# Mutations in a minibinder designed against ribonuclease VapC

The target was ribonuclease VapC from the Terrabacteria group.

Target sequence: MLVLDANVVLPACASDDGFARFSGEPLAAPPLMWSEVMAALHLGLTRRIIDREGAELSLQRLEGCPISTRSPRSLRREAWRIADVLGMGRTYDAEYLALASLLGCRLVTLDGRLRRGADSLGFVIGPEELGR

Starting minibinder sequence: QDIVEDLIDRVGEFDSLEDLIDEFFRQLIAALGSGITAEEIIANFEELRDAVEEVLPDYEDLEDDLRQARFVAHLLAVRAASQ

Modelled complex:
């Protein structure tokens, strides 16, 4: 099982087979992931990073993507604890960290700062580390 | 190459962080025509984030604005890689 950061899901939705690199693993994310990807797609359209046809295709891929939404009861309290321990000013990244911690699995992210800041947790990886 | 240095040198010309970020992406979009890579786009965003945090540490909504800009940078990187 892998927890996916929104910054991993977003590019995967913008590619034809962007989830293929995760095949063979159950995929999970907190509810926040959906809101962040939707907001980013719409903002990308507004800022002309993607055109309307590309945005609609990415939205279709998001709706059909193989990610299970997980929100265990302790998710918010664990996110609060992780944010405190790591000195994070916002709890957004901590929700992804908390879900991976509670599920006993790895978090996949493209954010180098998050990977370095959460390195002590021992379960945060980049996509290039899959299969290790 | 020095998109971030130019924007920071001109920081007083922008009415808001949002306007600075809009110009950053306008310049990156223009750089697609010069063959900027997905990796260079992400590196430029990481440089922007570090520089803005140094120059504007007390800006209201700083972390939220930079978090949204991060997602847009990744979208642009996908666009660059699809060429």
């Amino acid at each position: 099982m892998l927890v996916l950061d929104a910054n991993v899901v977003l590019p995967a939705c913008a590619s034809d087979d962007g989830f293929a690199r995760f095949s063979g693993e159950p995929l999970a994310a907190p509810p926040l992931m959906w809101s962040e990807v939707m907001a980013a797609l719409h903002l990308g359209l507004t800022r002309r990073i993607i055109d309307r046809e590309g945005a609609e295709l990415s939205l279709q891929r998001l709706e059909g993507c193989p990610i299970s939404t997980r929100s265990p009861r302790s998710l918010r309290r664990e996110a609060w604890r992780i944010a405190d321990v790591l000195g994070m000013g916002r709890t957004y990244d901590a929700e992804y960290l908390a879900l991976a911690s509670l599920l006993g699995c790895r978090l996949v992210t493209l954010d180098g700062r998050l990977r370095r800041g959460a390195d002590s947790l021992g379960f945060v990886i980049g996509p290039e580390e899959l299969g290790r | 190459q020095d998109i971030v240095e130019d924007l920071i040198d001109r920081v007083g010309e922008f009415d808001s962080l949002e306007d600075l970020i809009d110009e950053f992406f306008r310049q990156l979009i223009a750089a697609l025509g010069s063959g900027i890579t997905a990796e260079e786009i992400i590196a430029n965003f990481e440089e922007l984030r570090d520089a803005v945090e140094e120059v504007l540490p007390d800006y209201e909504d700083l972390e939220d604005d930079l978090r949204q800009a991060r997602f847009v940078a990744h979208l642009l990187a996908v666009r660059a890689a699809s060429q």

All structures and effects on binding described here were computed, and are plausible estimates rather than measurements.

## Leu75Gly

Leu75Gly was evaluated against the template (the best design so far, initially the starting sequence), and its predicted effect on binding was strongly unfavorable. Leu75, in the binder's fourth helix, had rested against target Leu10, Leu41 and Ile50. Glycine left no reliable model of the complex, probably because it both emptied this hydrophobic site and loosened the helix.

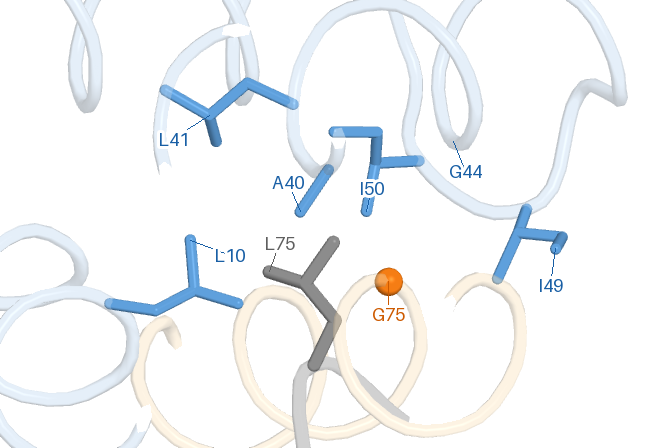
Leu75Gly beside target Leu10, Leu41 and Ile50, with the old side chain in gray, the new in orange and target residues in blue. Only one of the repeated predictions is pictured each time, with dashes for its possible hydrogen bonds; the text goes by what most predictions agree on, which may be fewer bonds.

## Glu63Arg + Val78Leu + Arg79Phe

With Glu63Arg + Val78Leu + Arg79Phe, the binder was predicted to grip the target far worse. Glu63 had lain against target Arg90, Val78 against Pro11 and Ala14, and Arg79 had hydrogen-bonded to the backbone of Arg48 and Ile49. The new complex could not be modelled with confidence. Charge repulsion, crowding and lost hydrogen bonds were all possible causes.

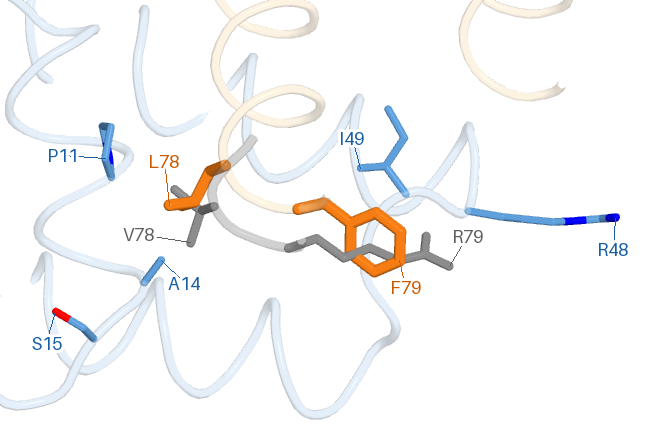
Val78Leu and Arg79Phe with target Pro11, Ala14, Arg48 and Ile49.

## Phe71Trp

The predicted affinity conferred by Phe71Trp trailed that of the template. Phe71, midway along the fourth helix, had been enclosed by target Ala6, Asn7, Leu10, Glu36 and Ala40. No dependable binding mode emerged with tryptophan, suggesting that the pocket could not accommodate the larger ring.

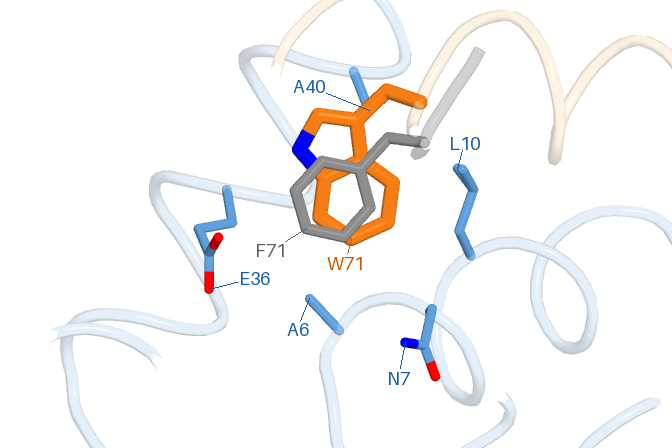
Phe71Trp among target Ala6, Asn7, Leu10, Glu36 and Ala40.

## Ala31Leu + Arg49Gln

Ala31Leu + Arg49Gln was assessed for its effect on binding, and the prediction was favorable. Binder position 31, in the second helix, made no consistent target contact with either side chain. In the third helix, Arg49 had formed a salt bridge with target Asp111 but also pressed against the like-charged Arg113, which the neutral glutamine only grazed.

Relief of that repulsion may have outweighed the loss of the bridge, and of those from binder Arg70 to target Asp93 and Asp111, although neither mutation was tested alone. This design became the template.

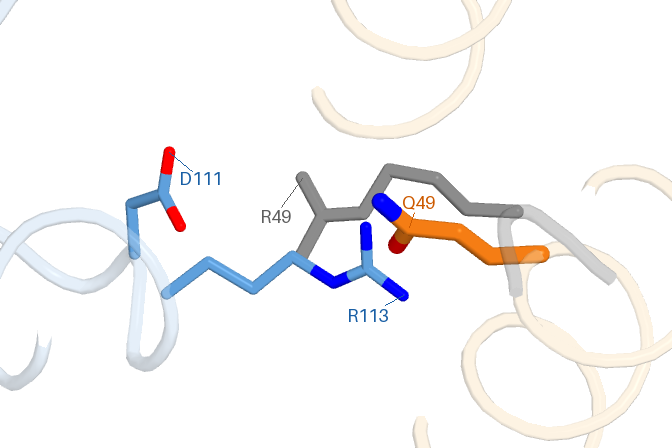
Arg49Gln near target Asp111 and Arg113.

## Gln49Asn + Glu63Tyr + Leu75Phe

With Gln49Asn + Glu63Tyr + Leu75Phe, the modelled grip on the target was weaker. Asn49 skimmed target Arg113 as glutamine had, while Tyr63 turned a marginal contact into packing against Arg90 and a hydrogen bond to Asp93. Phe75 kept target Leu10 but exchanged Leu41 for Ala14, Ile50 and Ser58.

Nearby, binder Phe71 lost target Leu10, Val72 lost Leu43, and Arg79 lost its bond to Arg48. The bulkier ring may have displaced the helix, but the three mutations could not be separated here.

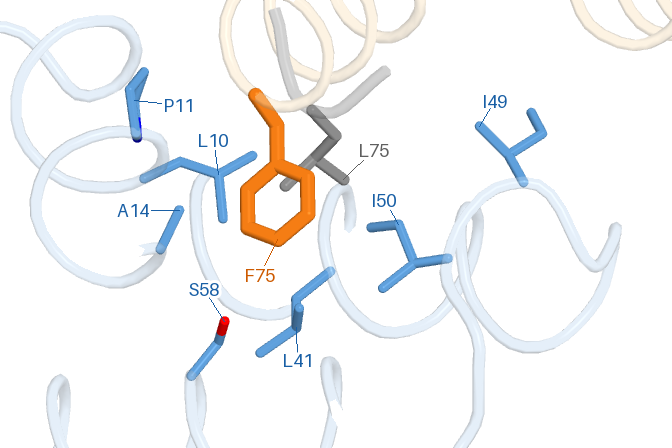
Leu75Phe with target Leu10, Ala14, Leu41, Ile50 and Ser58.

## Asp50Glu + Glu53Asp + Gln68Leu

The affinity computed for Asp50Glu + Glu53Asp + Gln68Leu fell short of the template's. Binder position 50 had no stable target contact before or after, Asp53 preserved the salt bridge to target Arg113, and Leu68 lay against Leu43 as glutamine had. These contacts did not explain the decline.

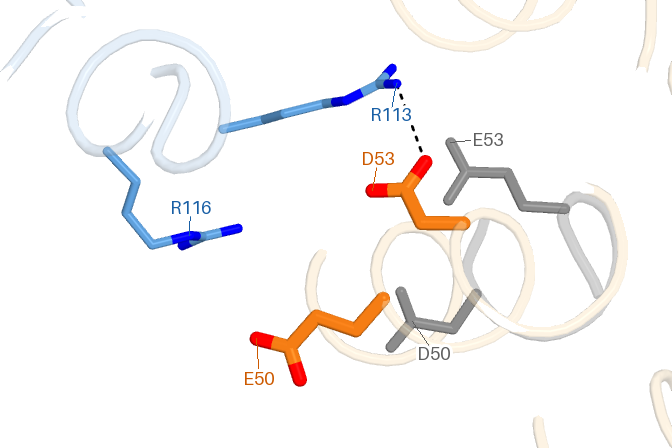
Glu53Asp and Asp50Glu near target Arg113 and Arg116.

## Arg67Glu

Arg67Glu was examined next, and the predicted effect was unfavorable. Arg67, in the fourth helix, had formed salt bridges with target Glu36 and Asp93 while lying against Tyr92. Glutamate found a bridge to target Arg90, but brought negative charge close to Glu36, Asp93 and Asp111. This acidic patch appeared to need a positive partner.

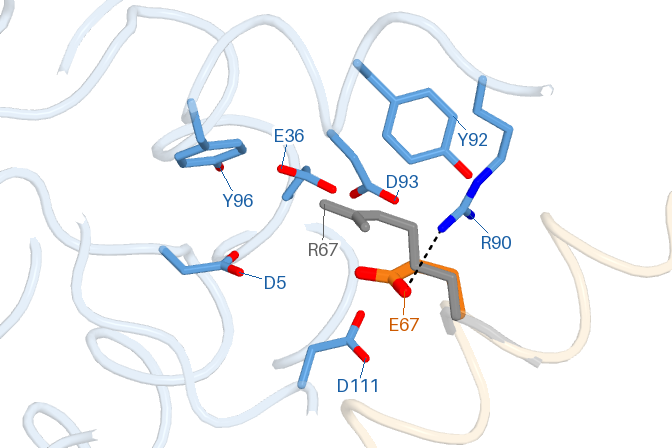
Arg67Glu with target Glu36, Arg90, Tyr92, Asp93 and Asp111.

## Val78Ile

With Val78Ile, the binder was expected to hold the target less well. Both side chains, near the end of the fourth helix, touched target Pro11 and Ala14. The added methyl group reached no new partner and may have crowded a close fit, although the contacts alone did not show this.

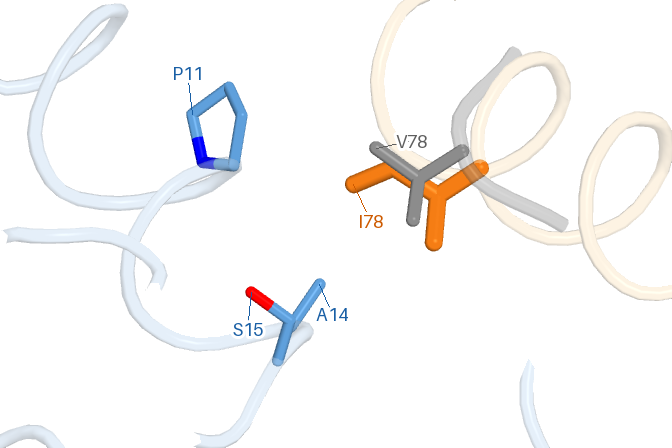
Val78Ile against target Pro11, Ala14 and Ser15.

## Arg79Gly

Arg79Gly gave a predicted affinity below that of the template. The arginine had donated hydrogen bonds to the backbone of target Arg48 and Ile49, whereas glycine made no lasting contact. Losing this tether to the target loop probably weakened the interface, and glycine may also have frayed the end of the helix.

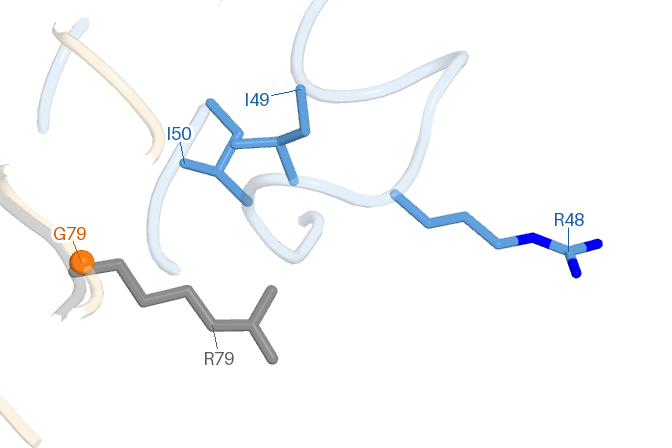
Arg79Gly beside target Arg48, Ile49 and Ile50.

## Arg79Glu

Arg79Glu was evaluated at the same position, and the computed effect on binding was unfavorable. Glutamate only brushed target Ile49, and its carboxylate could not replace arginine as a donor to backbone carbonyls. Since glutamate suits a helix far better than glycine, the missing hydrogen bonds offered the simplest explanation for both results.

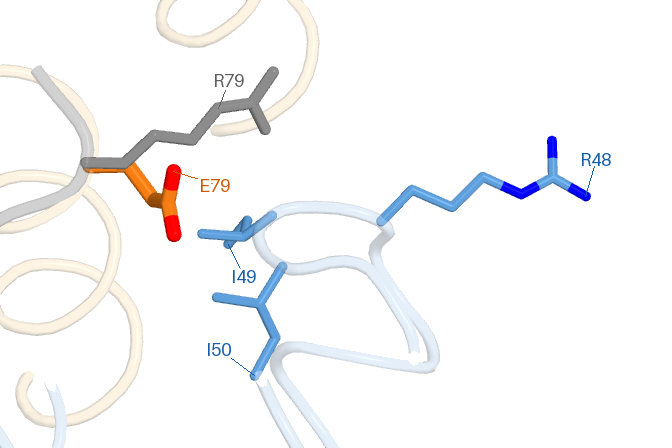
Arg79Glu beside target Arg48, Ile49 and Ile50.

## Gln68Leu

With Gln68Leu alone, the predicted grip was poorer than the template's. Glutamine, in the fourth helix, had touched target Leu43, and leucine extended this packing to Ala39 and Ala40, while binder Asp64 lost its packing against target Arg90. More hydrophobic contact thus brought no benefit, for reasons the contacts left unclear. The mutation may also have contributed to the decline of the earlier design that contained it.

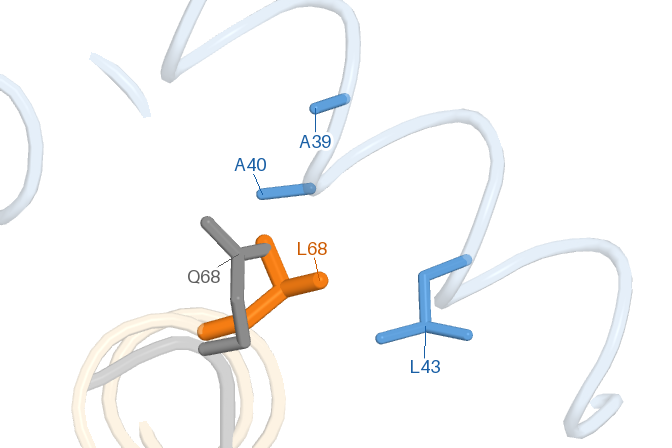
Gln68Leu against target Ala39, Ala40 and Leu43.

## Leu75Phe

The affinity predicted for Leu75Phe alone lagged far behind that of the template. Leucine had nestled against target Leu10 and Leu41, but with phenylalanine the binder could not be placed reliably. Taken with the glycine result, this suggested a site that needed filling yet poorly tolerated an aromatic ring.

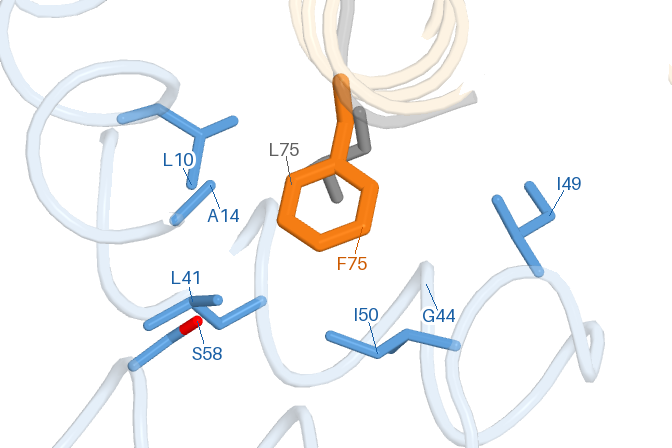
Leu75Phe near target Leu10, Ala14, Leu41 and Ile50.

## Arg67Leu

Arg67Leu was assessed, and its modelled effect on binding was strongly unfavorable. Leucine could not reproduce the salt bridges to target Glu36 and Asp93, and no credible complex was obtained. The acidic patch therefore seemed to need its charge paired, so that merely avoiding repulsion was not enough.

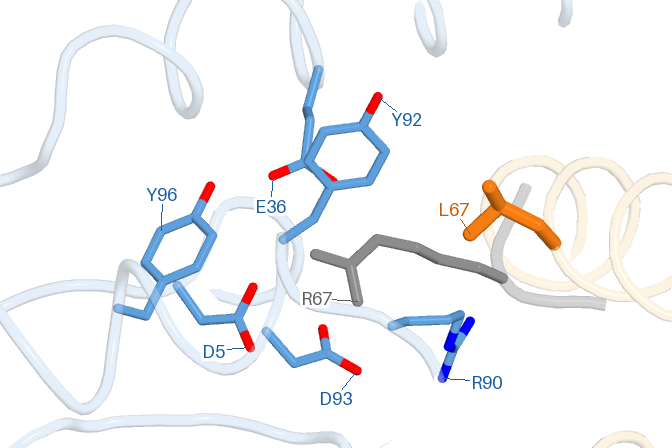
Arg67Leu near target Glu36, Tyr92 and Asp93.

## Phe25Leu + Ile29Ala

With Phe25Leu + Ile29Ala, the binder was predicted to grip less firmly. Both original residues, in the second helix, had covered target Ile49. Leu25 now only grazed target Arg47, Ala29 scarcely reached Ile49, and binder Arg79 lost its bond to Arg48. Together, the smaller side chains probably left this loop less well supported.

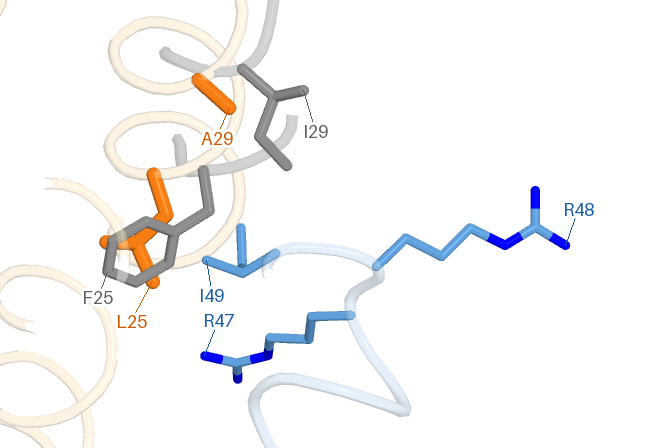
Phe25Leu and Ile29Ala beside target Arg47, Arg48 and Ile49.

## His74Gln

The predicted affinity conferred by His74Gln exceeded that of the template. Histidine, in the fourth helix, had leaned on target Leu110, whereas glutamine lay against Asn7 and hydrogen-bonded to its backbone. The flexible amide appeared to reach a polar partner that the ring had not. The mutation was carried forward.

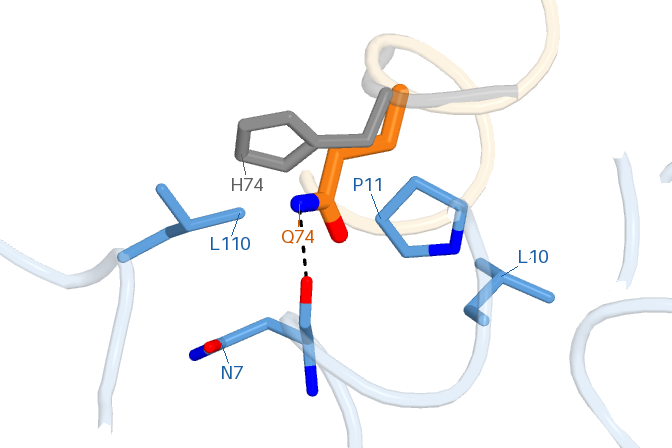
His74Gln with target Asn7, Pro11 and Leu110.

## Val72Asn

Val72Asn was evaluated on the new template, and the prediction for binding was favorable. Valine, in the fourth helix, had touched target Leu43, Arg47 and Ile49. Asparagine kept the packing against Leu43 and Ile49 and added hydrogen bonds to Arg47 and the backbone of Ala40. Binder Phe25 also settled against target Arg47 and Ile49, although Asp61 lost a salt bridge to target Arg90.

An apparently hydrophobic site thus offered polar partners, which a side chain of similar size could satisfy. Asn72 was retained.

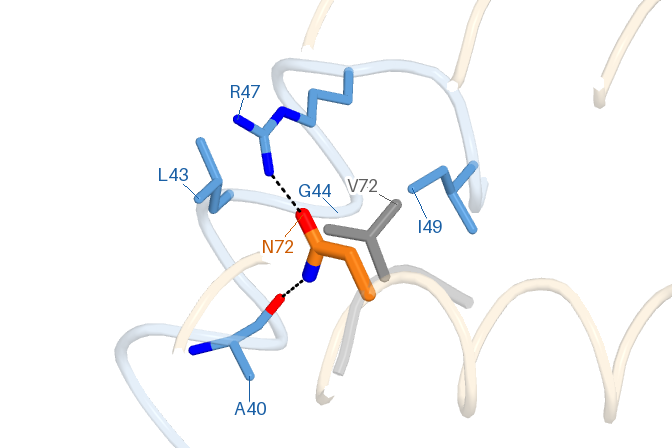
Val72Asn among target Ala40, Leu43, Arg47 and Ile49.

## Tyr59Asp + Gln68Glu + Phe71Leu

With Tyr59Asp + Gln68Glu + Phe71Leu, the binder was predicted to grip the target better. Position 59, in a binder loop, had no persistent target contact in either form. Glu68 rested on target Leu43, which glutamine had only brushed in this template. Leu71 kept the contacts of phenylalanine with target Ala6, Asn7, Leu10 and Ala40, but not Glu36.

Elsewhere, the backbone of binder Glu60 gained a hydrogen bond to target Arg90, Gln74 shifted its packing from target Asn7 to Pro11, and Asn72 and Leu75 lost target Leu43 and Leu41, respectively. A smaller residue at 71 may have let the helix reseat, but no single mutation could be credited. All three were kept.

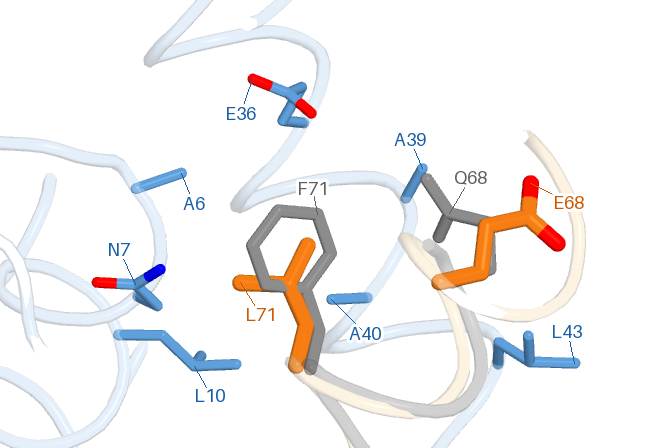
Phe71Leu and Gln68Glu with target Ala6, Asn7, Leu10, Ala40 and Leu43.

## The resulting design

The best design overall carried Ala31Leu + Arg49Gln + Tyr59Asp + Gln68Glu + Phe71Leu + Val72Asn + His74Gln. It was predicted to bind far better than the starting design, and its interface was modelled with confidence.

Final sequence: QDIVEDLIDRVGEFDSLEDLIDEFFRQLIALLGSGITAEEIIANFEELQDAVEEVLPDDEDLEDDLREARLNAQLLAVRAASQ

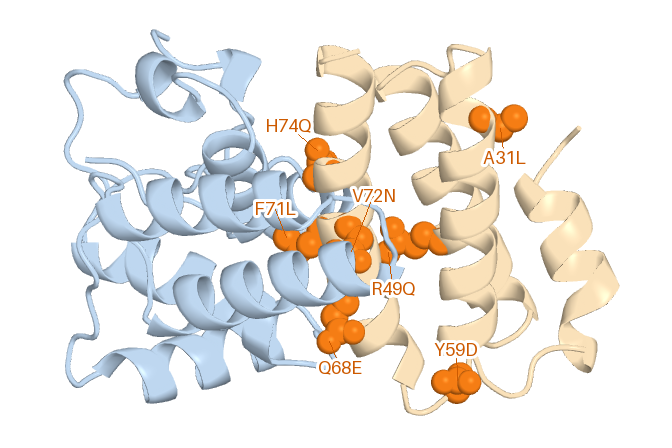
The final complex, with the target in pale blue, the binder in pale orange and side chains that differ from the start as orange spheres.

## What the predictions favored against VapC

The fourth helix carried most of the interface, and the predictions favored moderately sized aliphatic residues along it: Leu71 and Leu75 around target Leu10, and Val78 against target Pro11 and Ala14. Enlarging any of these positions was disfavored, as was emptying position 75. Between them, amides were preferred at 72, which bonded to target Ala40 and Arg47, and at 74, which finally lay against target Pro11 and Leu110.

Arginine was favored at 67, facing target Glu36 and Asp93, and at 79, bonding to the backbone of target Arg48 and Ile49. Binder Phe25 and Ile29, which covered target Ile49 alongside Leu76, were better left large.

At the margins, the best design paired binder Asp22, Glu53 and Asp64 with target Arg47, Arg113 and Arg90, respectively, and held a neutral glutamine at 49. Binder Arg70 bridged to target Asp111, but that bridge also appeared in many poorer designs and was no guide to improvement. The predictions argued against leucine at 68, against acidic or hydrophobic residues at 67 and, more tentatively, against positive charge beside target Arg113.